# Recognition of a cyanophage baseplate Pam3 plug gp18 domain by an antibody Fv

The target is a cyanophage baseplate Pam3 plug gp18 domain-containing protein from Hyphomicrobiales.

Target sequence: MSSYEIPIIDVPYQRLKTFLNGVDVALSLNWNDWLGRWSLDVEIDDETRVAGLRLVPGTDLVAGFNLGIGRLVLVDWAGRGGNPGRADLPSGTFRLISMA

Starting Fv, with each chain numbered sequentially: VH: QVQLVESGGGVVRPGRSLRLSCAASGFTFSNYRMNWVRQAPGKGLEWVAYIRYDGRNKYYRDSVKGRFTISRDDSKNTLYLQMNSLRTEDTAVYYCARQNIVYGYGNTYYDILDVWGLGTTVTVSS VL: DIVMTQSPLSLSVTPGEPASISCRSSQSLISGNGKYELDWYLQKPGHSPQLLIYLLSNRFSGVPDRFSGSGSGTEYTLKISRVEAEDVGVYYCMQTFLRPYTFGQGTKLEIK

Predicted starting complex, target first:
């Protein structure tokens, strides 16, 4: 079984097409200046299935949605604590990991 | 050799219907996403419709939604476009195009239209 | 919908001279791994379109290395280092970042 780190660039909105657990998905990451947090949207088959998931570390972000895409976990890679700020995903302080 | 050949074009009056076919050969048709792209006389390219390799997902440009239906029959290696309620602005050469995947870093992927058919002409005039 | 705008819409080039075609998108086409989802097609007179460049700068199979693509942000460029007679036709940029997929208006290249 392999894990896969979702690539993230230093922009407030980004979208990526990828295969997760054999499923074609598109992931969108969005920084909300007003709320001071990152959110995740998940598209399967060109349809948004889940929108506005808060990126918080430690648990499977898509648990309970039965999407069939495996697990997506935000990992506090640096051990810093708290939730990711604007720079924390691009820097790799927190990393988004796909696993079966 | 990989080839796509469209047929079923013709001249029809507004409000009528046509069904276009695209015959695929030289590749495993059932593995590929397919698209229709059209080109009005003297004009540029305009994407029309998409169908997933398993036929479960379809997408249309807004101007044809509700009038056009994309479908596929993998047992015949054939892509279809059913065009109902035709309008003069639907006049174009219609191409089928094979969508392929280019893989990036990790599991990332990108779509390209790597093989195009010869085109079939649809003329809608009164 | 993402609007793709090409300029110039037509150009005439002396054989052996360079040509440059611009394409602008109404939003960024960059994916999360840093790749631009911008392709270039050539439609030769009387023929169907053919893929030239994918993901901004990658030449498709069989495309001569005198063709190159570049860009950043929302501005992209196709360059032909030395135009040959076989390069005549209409060039289209296309985005595959979001559905519906959209093309630029086309740039007609002629030899003078």
């Amino acid at each position: 079984m392999s894990s896969y780190e979702i690539p993230i660039i230093d922009v407030p909105y980004q979208r990526l097409k990828t295969f997760l657990n054999g499923v074609d998905v598109a992931l969108s990451l969005n920084w909300n200046d007003w709320l001071g947090r990152w959110s995740l949207d998940v598209e399967i088959d060109d349809e948004t299935r889940v929108a506005g998931l808060r990126l918080v570390p430690g648990t499977d972000l898509v648990a309970g949605f039965n999407l069939g895409i495996g697990r997506l976990v935000l990992v506090d890679w640096a051990g810093r604590g708290g939730n990711p700020g604007r720079a924390d995903l691009p820097s790799g302080t927190f990393r988004l990991i796909s696993m079966a | 050799q990989v080839q796509l050949v469209e047929s079923g074009g013709g001249v029809v009056r507004p409000g009528r219907s046509l069904r276009l076919s695209c015959a695929a050969s030289g590749f495993t048709f059932s593995n590929y996403r397919m698209n229709w792209v059209r080109q009005a006389p003297g004009k540029g390219l305009e994407w029309v419709a998409y169908i997933r390799y398993d036929g479960r997902n379809k997408y249309y440009r807004d101007s044809v939604k509700g009038r056009f239906t994309i479908s596929r029959d993998d047992s015949k290696n054939t892509l279809y476009l059913q065009m109902n309620s035709l309008r003069t602005e639907d006049t174009a050469v219609y191409y089928c195009a094979r969508q392929n995947i280019v893989y990036g870093y990790g599991n990332t992927y990108y779509d390209i239209l790597d093989v195009w058919g010869l085109g079939t002409t649809v003329t809608v005039s009164s | 919908d993402i609007v793709m705008t090409q300029s110039p819409l037509s150009l005439s080039v002396t054989p052996g001279e360079p040509a440059s075609i611009s394409c602008r998108s109404s939003q960024s086409l960059i994916s999360g791994n840093g790749k631009y989802e911008l392709d270039w097609y050539l439609q030769k007179p009387g023929h169907s379109p053919q893929l030239l460049i994918y993901l901004l700068s990658n030449r498709f199979s069989g495309v001569p290395d005198r063709f190159s693509g570049s860009g950043s942000g929302t501005e992209y460029t196709l360059k032909i280092s030395r135009v040959e007679a076989e390069d005549v036709g209409v060039y289209y940029c296309m985005q595959t970042f979001l559905r519906p997929y959209t093309f630029g208006q086309g740039t007609k290249l002629e030899i003078k």

Every complex described here is a computed model, and every outcome is a prediction drawn from such models, not a measurement.

## 1. Light Ser31 and Gly34

Mutating light serine 31 to tryptophan and light glycine 34 to leucine gives a far poorer predicted binder than the starting design, which remains the running best. Both original residues graze target Ile9, and Ser31 also lies near target Arg15 and Leu16. The mutant cannot be placed reliably on the target, so its contacts are unknown. This part of CDR-L1 may lack room for the added bulk.

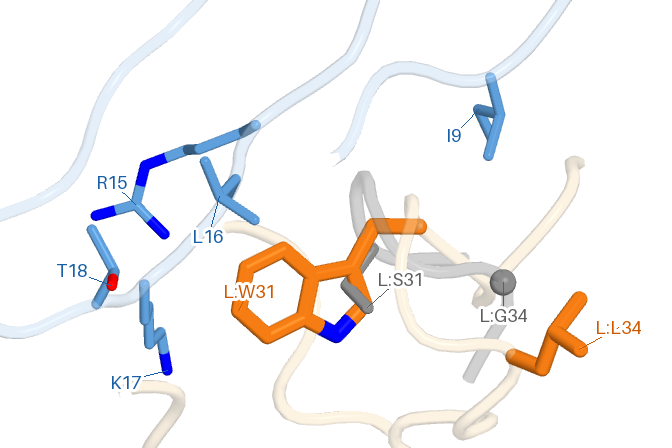
Light serine 31 to tryptophan and glycine 34 to leucine, with old side chains gray, new ones orange, and target Ile9 and Arg15 through Thr18 blue. The close-ups each come from a single predicted structure, whose polar contacts are dashed; the description keeps to bonds found in a majority of the models.

## 2. Heavy Asn57 and light Ser31

This design pairs heavy asparagine 57 to tyrosine with light serine 31 to tryptophan. It is a much poorer predicted binder and is dropped. Heavy Asn57 originally rests against target Asp45 and hydrogen-bonds to its backbone; the mutant has no dependable binding mode. Light Trp31, shared with design 1, is a plausible cause, but neither design isolates it.

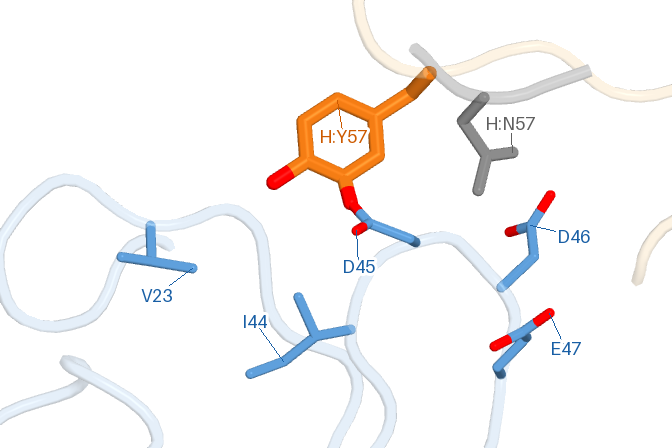
Heavy asparagine 57 to tyrosine, with target Val23 and Ile44 through Glu47.

## 3. Heavy Tyr53

With heavy tyrosine 53 to arginine, predicted binding is about the same, and the running best stands. The CDR-H2 tyrosine only skims target Asp24, whereas arginine forms a salt bridge with it. Heavy Arg33 and Arg52 already pair with that carboxylate, so further positive charge may add little.

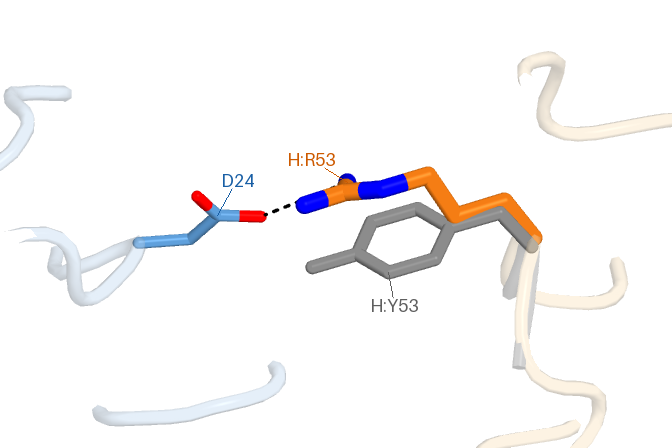
Heavy tyrosine 53 to arginine, with target Asp24.

## 4. Light Gly32 and Asn33

Light glycine 32 to isoleucine and light asparagine 33 to valine together yield a far poorer predicted binder, and neither is kept. In the running best, Gly32 makes a main-chain hydrogen bond with the backbone of target Arg15, and Asn33 lies against target Pro7. The mutant's placement is too uncertain to interpret. Beta-branched residues restrict a backbone and might keep this loop from meeting the target strand.

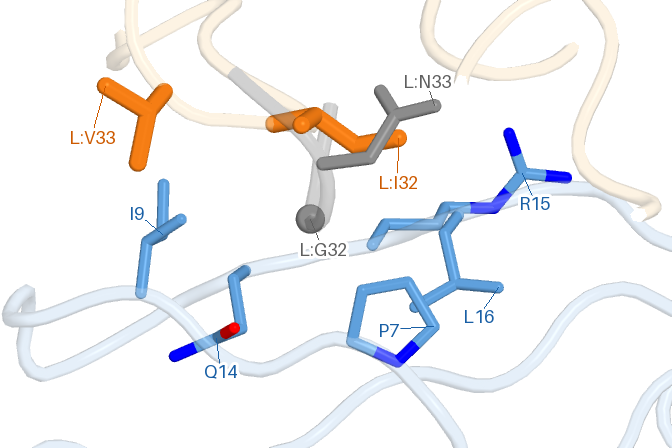
Light glycine 32 to isoleucine and asparagine 33 to valine, with target Pro7, Ile9 and Gln14 through Leu16.

## 5. Heavy Thr108 and light Gly32

Changing heavy threonine 108 to asparagine and light glycine 32 to serine produces a better predicted binder, the new running best. Light Ser32 retains the backbone bond to target Arg15, adds a hydrogen bond to the backbone of target Pro7 and packs against target Gln14. In CDR-H3, Asn108 gives up threonine's packing against target Pro7 and Leu16 for glancing contacts.

Elsewhere, light Arg99 gains a salt bridge to target Glu43, while heavy Arg52 loses its bridge to target Asp24. A small hydroxyl seems well suited to the target backbone near light position 32, although the two mutations' effects cannot be separated.

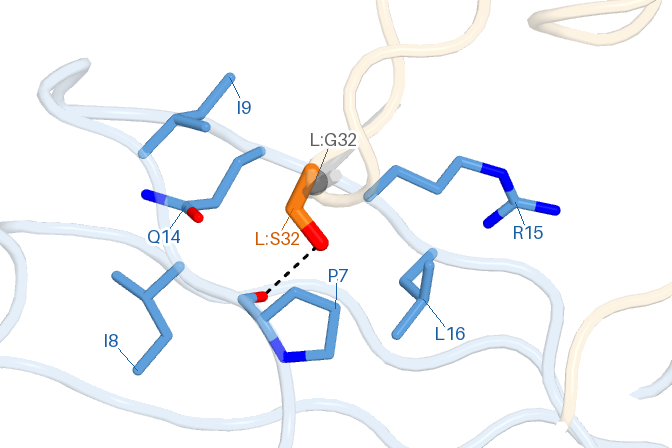
Light glycine 32 to serine, with target Pro7 through Ile9 and Gln14 through Leu16.

## 6. Light Ser32 and Glu37

Reverting light serine 32 to glycine while mutating light glutamate 37 to aspartate makes a much poorer predicted binder, so Ser32 and Glu37 stay. Glycine loses the serine's hydrogen bonds and packing. Asp37 keeps the charge of Glu37 but loses its salt bridge to target Lys17, probably because it is a methylene shorter. Either loss could contribute.

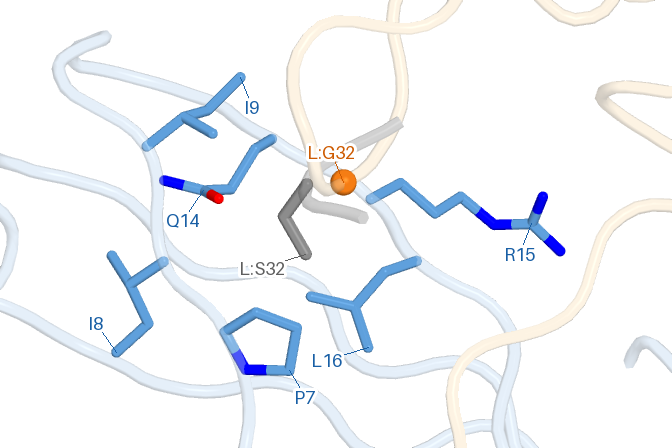
Light serine 32 to glycine, with target Pro7 through Ile9 and Gln14 through Leu16.

## 7. Heavy Gly106 and light Asn33

Heavy glycine 106 to arginine, combined with light asparagine 33 to aspartate, gives a better predicted binder, and both carry forward. Where glycine has no lasting contact, heavy Arg106 lies against target Tyr4, an aromatic ring of the kind arginine often favors. Light Asp33 keeps asparagine's contact with target Leu16 and adds target Pro7.

In CDR-H2, Arg52 gains salt bridges to target Asp24 and Asp46, and Arg56 to target Asp45. The benefit may therefore extend beyond the mutated sites, and neither mutation can claim it alone.

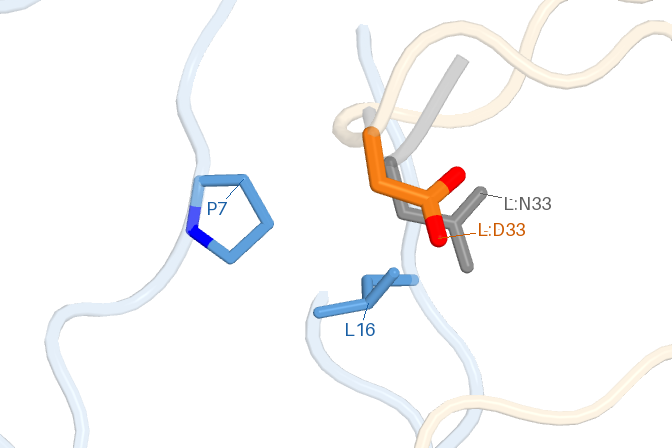
Light asparagine 33 to aspartate, with target Pro7 and Leu16.

## 8. Heavy Asn108 and light Ser32

The design with heavy asparagine 108 to glutamine and light serine 32 to valine is a far poorer predicted binder and is set aside. In the running best, heavy Asn108 now hydrogen-bonds to target Tyr4 and Thr18; glutamine retains only its packing against target Leu16. Light Val32 touches target Pro7, Gln14 and Leu16 but lacks serine's bonds to the target backbone. Packing appears to be a poor substitute for these hydrogen bonds, though each site's share is unknown.

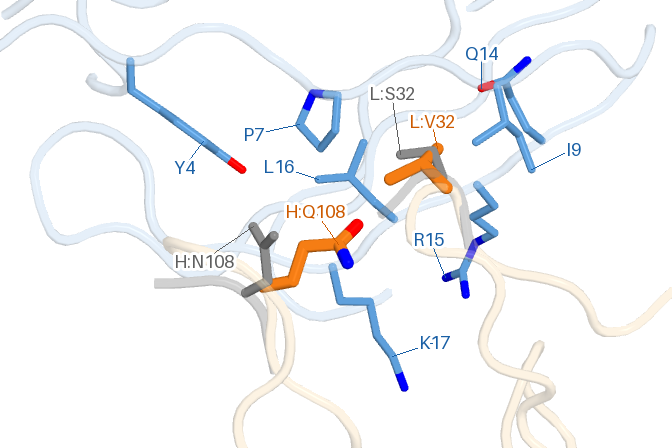
Light serine 32 to valine and heavy asparagine 108 to glutamine, with target Tyr4, Pro7, Ile9 and Gln14 through Lys17.

## 9. Light Leu98

On its own, light leucine 98 to glutamine makes a much poorer predicted binder, so leucine stays. This CDR-L3 leucine rests against target Arg15, whereas glutamine finds no stable partner. Heavy Arg52, Arg56 and Tyr59 also lose bonds to the target's Asp45–Asp46 loop. Arginine offers a long nonpolar stem as well as a charge, and leucine's contact with it may help seat the whole Fv.

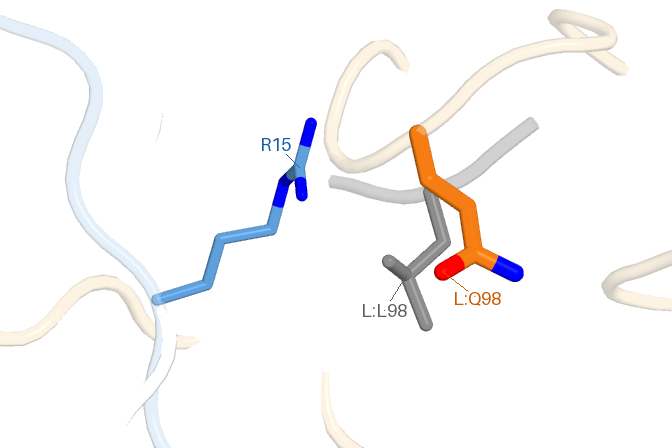
Light leucine 98 to glutamine, with target Arg15.

## 10. Heavy Ile101

Mutating heavy isoleucine 101 to leucine gives a better predicted binder, which becomes the running best. Isoleucine makes no persistent target contact, and leucine only brushes target Phe19, while heavy Arg56 loses its salt bridge to target Asp45. These contacts do not explain the gain; the different branching may simply suit CDR-H3.

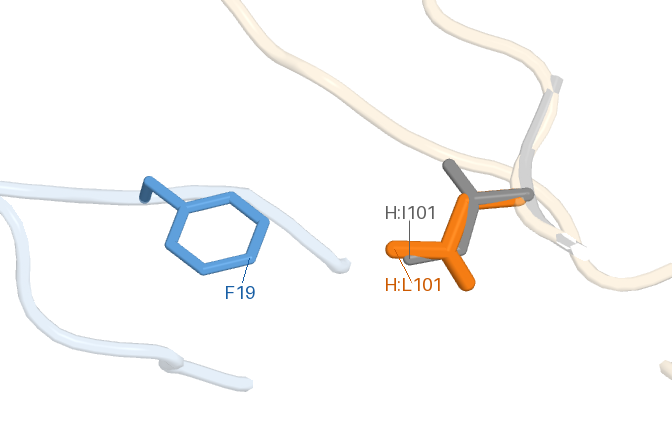
Heavy isoleucine 101 to leucine, with target Phe19.

## 11. Heavy Arg52 and light Ile30

When heavy arginine 52 to asparagine accompanies light isoleucine 30 to tryptophan, the result is a far poorer predicted binder, and both are dropped. Heavy Arg52 forms salt bridges with target Asp24, Asp45 and Asp46, but the short, neutral asparagine scarcely reaches Asp45. Light Trp30 packs against target Ile9, as isoleucine does. Lost charge pairing is the likelier cause, although a cost from tryptophan cannot be excluded.

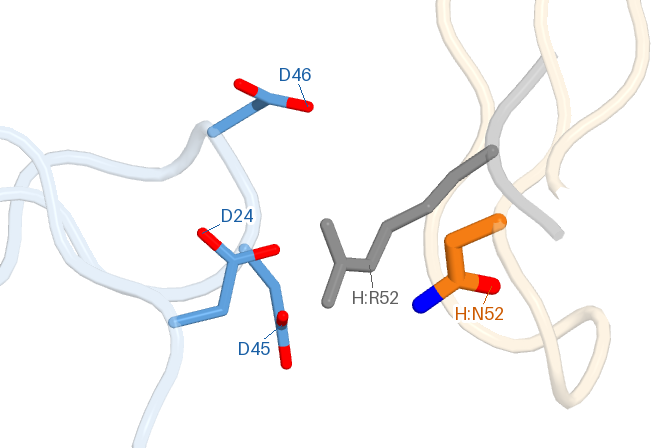
Heavy arginine 52 to asparagine, with target Asp24, Asp45 and Asp46.

## 12. Heavy Tyr50 and light Phe97

Heavy tyrosine 50 to histidine and light phenylalanine 97 to valine produce a much poorer predicted binder, leaving the running best unchanged. Heavy Tyr50 packs against and hydrogen-bonds to target Asp46, while light Phe97 lies against target Tyr13 and Arg15. Their replacements keep only faint contact with Asp46 and Arg15, respectively. Both smaller side chains seem to fall short of their partners.

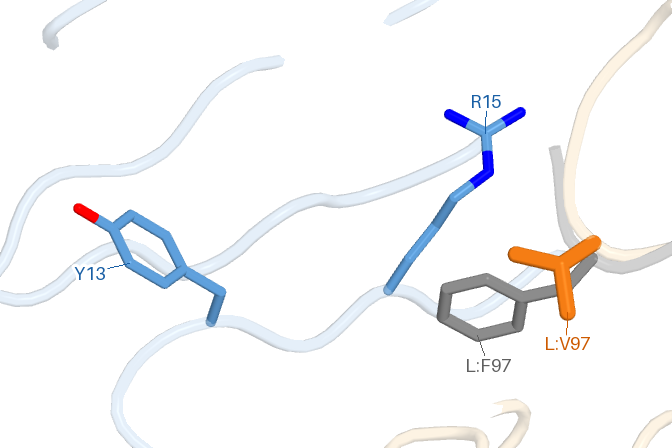
Light phenylalanine 97 to valine, with target Tyr13 and Arg15.

## 13. Heavy Tyr109

With heavy tyrosine 109 to histidine, the design is a poorer predicted binder, and tyrosine is retained. Histidine preserves the backbone bond with target Lys17, the packing along target Lys17 through Phe19 and the hydrogen bond to target Asp24. It no longer packs against Asp24, however, and heavy Arg52 loses its salt bridges to target Asp24 and Asp46. The larger ring may support the neighboring charged network.

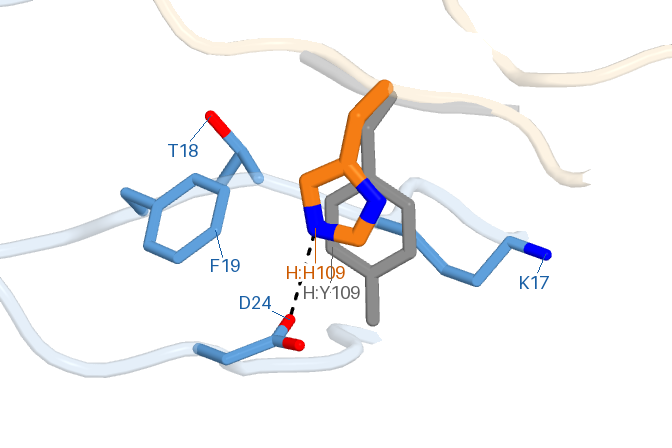
Heavy tyrosine 109 to histidine, with target Lys17, Thr18, Phe19 and Asp24.

## 14. Heavy Tyr53

Changing heavy tyrosine 53 to proline yields a better predicted binder and is carried forward. Neither residue makes sustained contact with the target. Elsewhere, heavy Tyr59 gains packing against target Asp46 as heavy Asn57 loses it, and the backbones of light Thr96 and Phe97 gain hydrogen bonds to target Lys17 and Arg15, respectively. Proline may act by constraining CDR-H2. Since arginine's salt bridge makes little difference in design 3, loop shape could matter more here than direct contact.

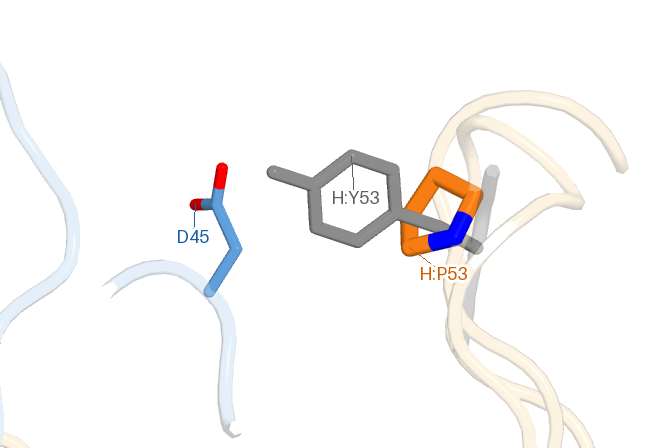
Heavy tyrosine 53 to proline, with target Asp45.

## 15. Heavy Arg33

Heavy arginine 33 to histidine gives a far poorer predicted binder and is not kept. From CDR-H1, arginine forms salt bridges with target Asp24 and Asp46. Histidine, shorter and mostly uncharged, merely grazes Asp24, and heavy Arg52 also loses its hold on Asp46. This single mutation suggests that the acidic patch needs a long, positive side chain here.

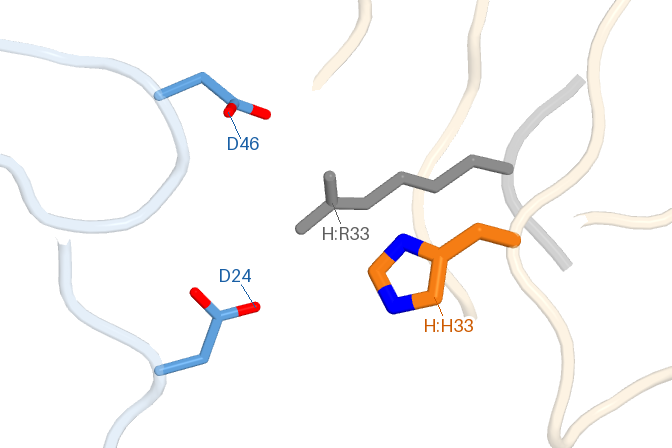
Heavy arginine 33 to histidine, with target Asp24 and Asp46.

## 16. Heavy Asn108

Mutating heavy asparagine 108 to phenylalanine results in a poorer predicted binder, so asparagine stays. The ring packs broadly against target Tyr4, Pro7, Leu16 and Thr18, but asparagine's hydrogen bonds to Tyr4 and Thr18 disappear. Heavy Tyr103 and Asn107 also lose their packing against target Phe19, and heavy Tyr105 against target Tyr4. The added bulk apparently costs polar bonds and disturbs the rest of CDR-H3.

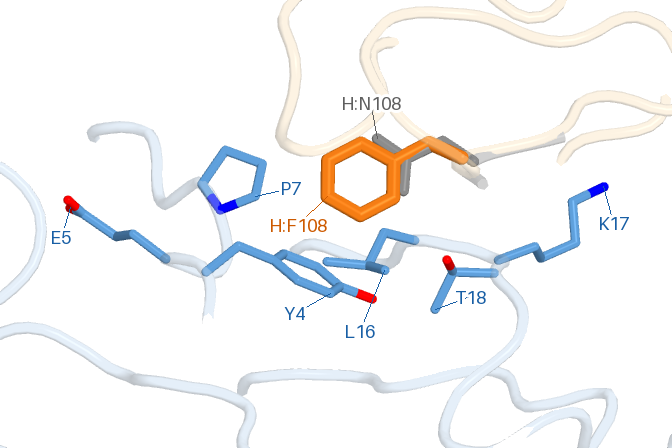
Heavy asparagine 108 to phenylalanine, with target Tyr4, Glu5, Pro7 and Leu16 through Thr18.

## 17. Heavy Asn57 and light Arg99

Together, heavy asparagine 57 to aspartate and light arginine 99 to serine make a much poorer predicted binder, and neither is retained. Heavy Asp57 loses asparagine's hydrogen bond to the backbone of target Asp45 and brings a negative charge close to that acidic residue. Light Ser99 lacks arginine's salt bridges to target Glu43 and Asp46 and hardly reaches the latter. Removing the arginine ends a like-charge approach to target Arg15, but this apparently does not offset the combined losses.

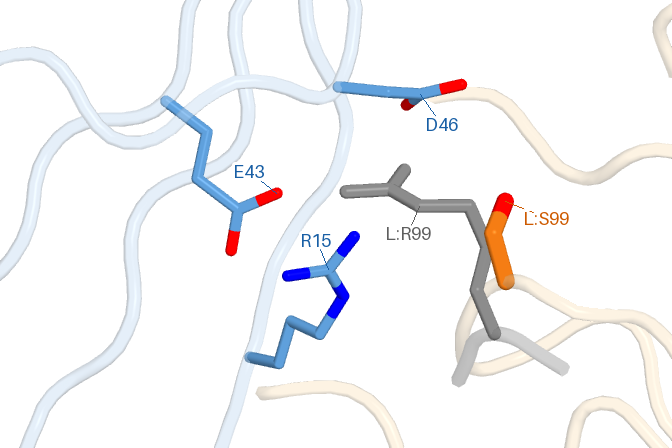
Light arginine 99 to serine, with target Arg15, Glu43 and Asp46.

## The final design

Design 14 is the overall best and a far better predicted binder than the start, with a confidently modelled interface. Its heavy chain carries tyrosine 53 to proline, isoleucine 101 to leucine, glycine 106 to arginine and threonine 108 to asparagine. Its light chain carries glycine 32 to serine and asparagine 33 to aspartate.

Final sequence: VH: QVQLVESGGGVVRPGRSLRLSCAASGFTFSNYRMNWVRQAPGKGLEWVAYIRPDGRNKYYRDSVKGRFTISRDDSKNTLYLQMNSLRTEDTAVYYCARQNLVYGYRNNYYDILDVWGLGTTVTVSS VL: DIVMTQSPLSLSVTPGEPASISCRSSQSLISSDGKYELDWYLQKPGHSPQLLIYLLSNRFSGVPDRFSGSGSGTEYTLKISRVEAEDVGVYYCMQTFLRPYTFGQGTKLEIK

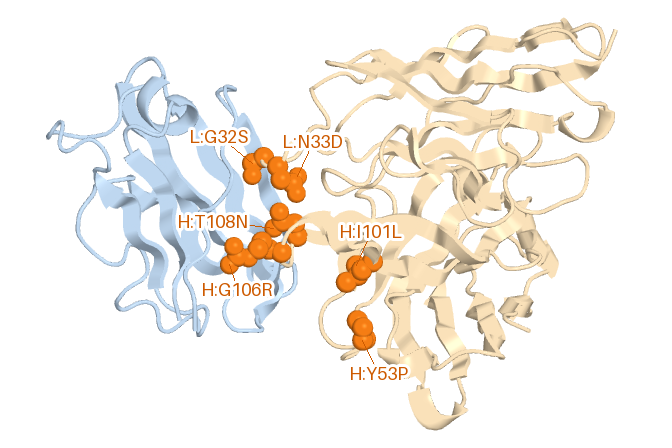
The whole final complex, with the target pale blue, the binder pale orange and side chains that differ from the start as orange spheres.

## What this target wants from a binder

At the target's acidic patch of Asp24, Glu43, Asp45 and Asp46, the predictions favor long, positive side chains: heavy Arg33 most clearly, and heavy Arg52 and light Arg99 on the evidence of paired mutations. Heavy Tyr50, Asn57 and Tyr59 add neutral hydrogen bonds, and proline is favored at heavy 53 without contacting the target.

Along the target strand from Tyr13 to Phe19, the models favor backbone pairing through light Ser32 and heavy Tyr109, with nonpolar packing alongside. Light Phe97 and Leu98 meet target Arg15, and heavy Leu101, Tyr103 and Tyr109 meet target Phe19. Target Lys17 takes acidic partners, light Glu37 and heavy Asp111. Near target Tyr4 and Pro7, the favored design has compact polar residues at heavy 108 and light 32 and 33, with arginine at heavy 106.

The predictions argue against removing positive charge from the acidic patch or adding negative charge beside it, shortening side chains that reach a partner, and making light Leu98 polar. They also disfavor designs that put bulky or beta-branched residues at light 31 through 34, or that trade the hydrogen bonds of heavy Asn108 for more hydrophobic contact.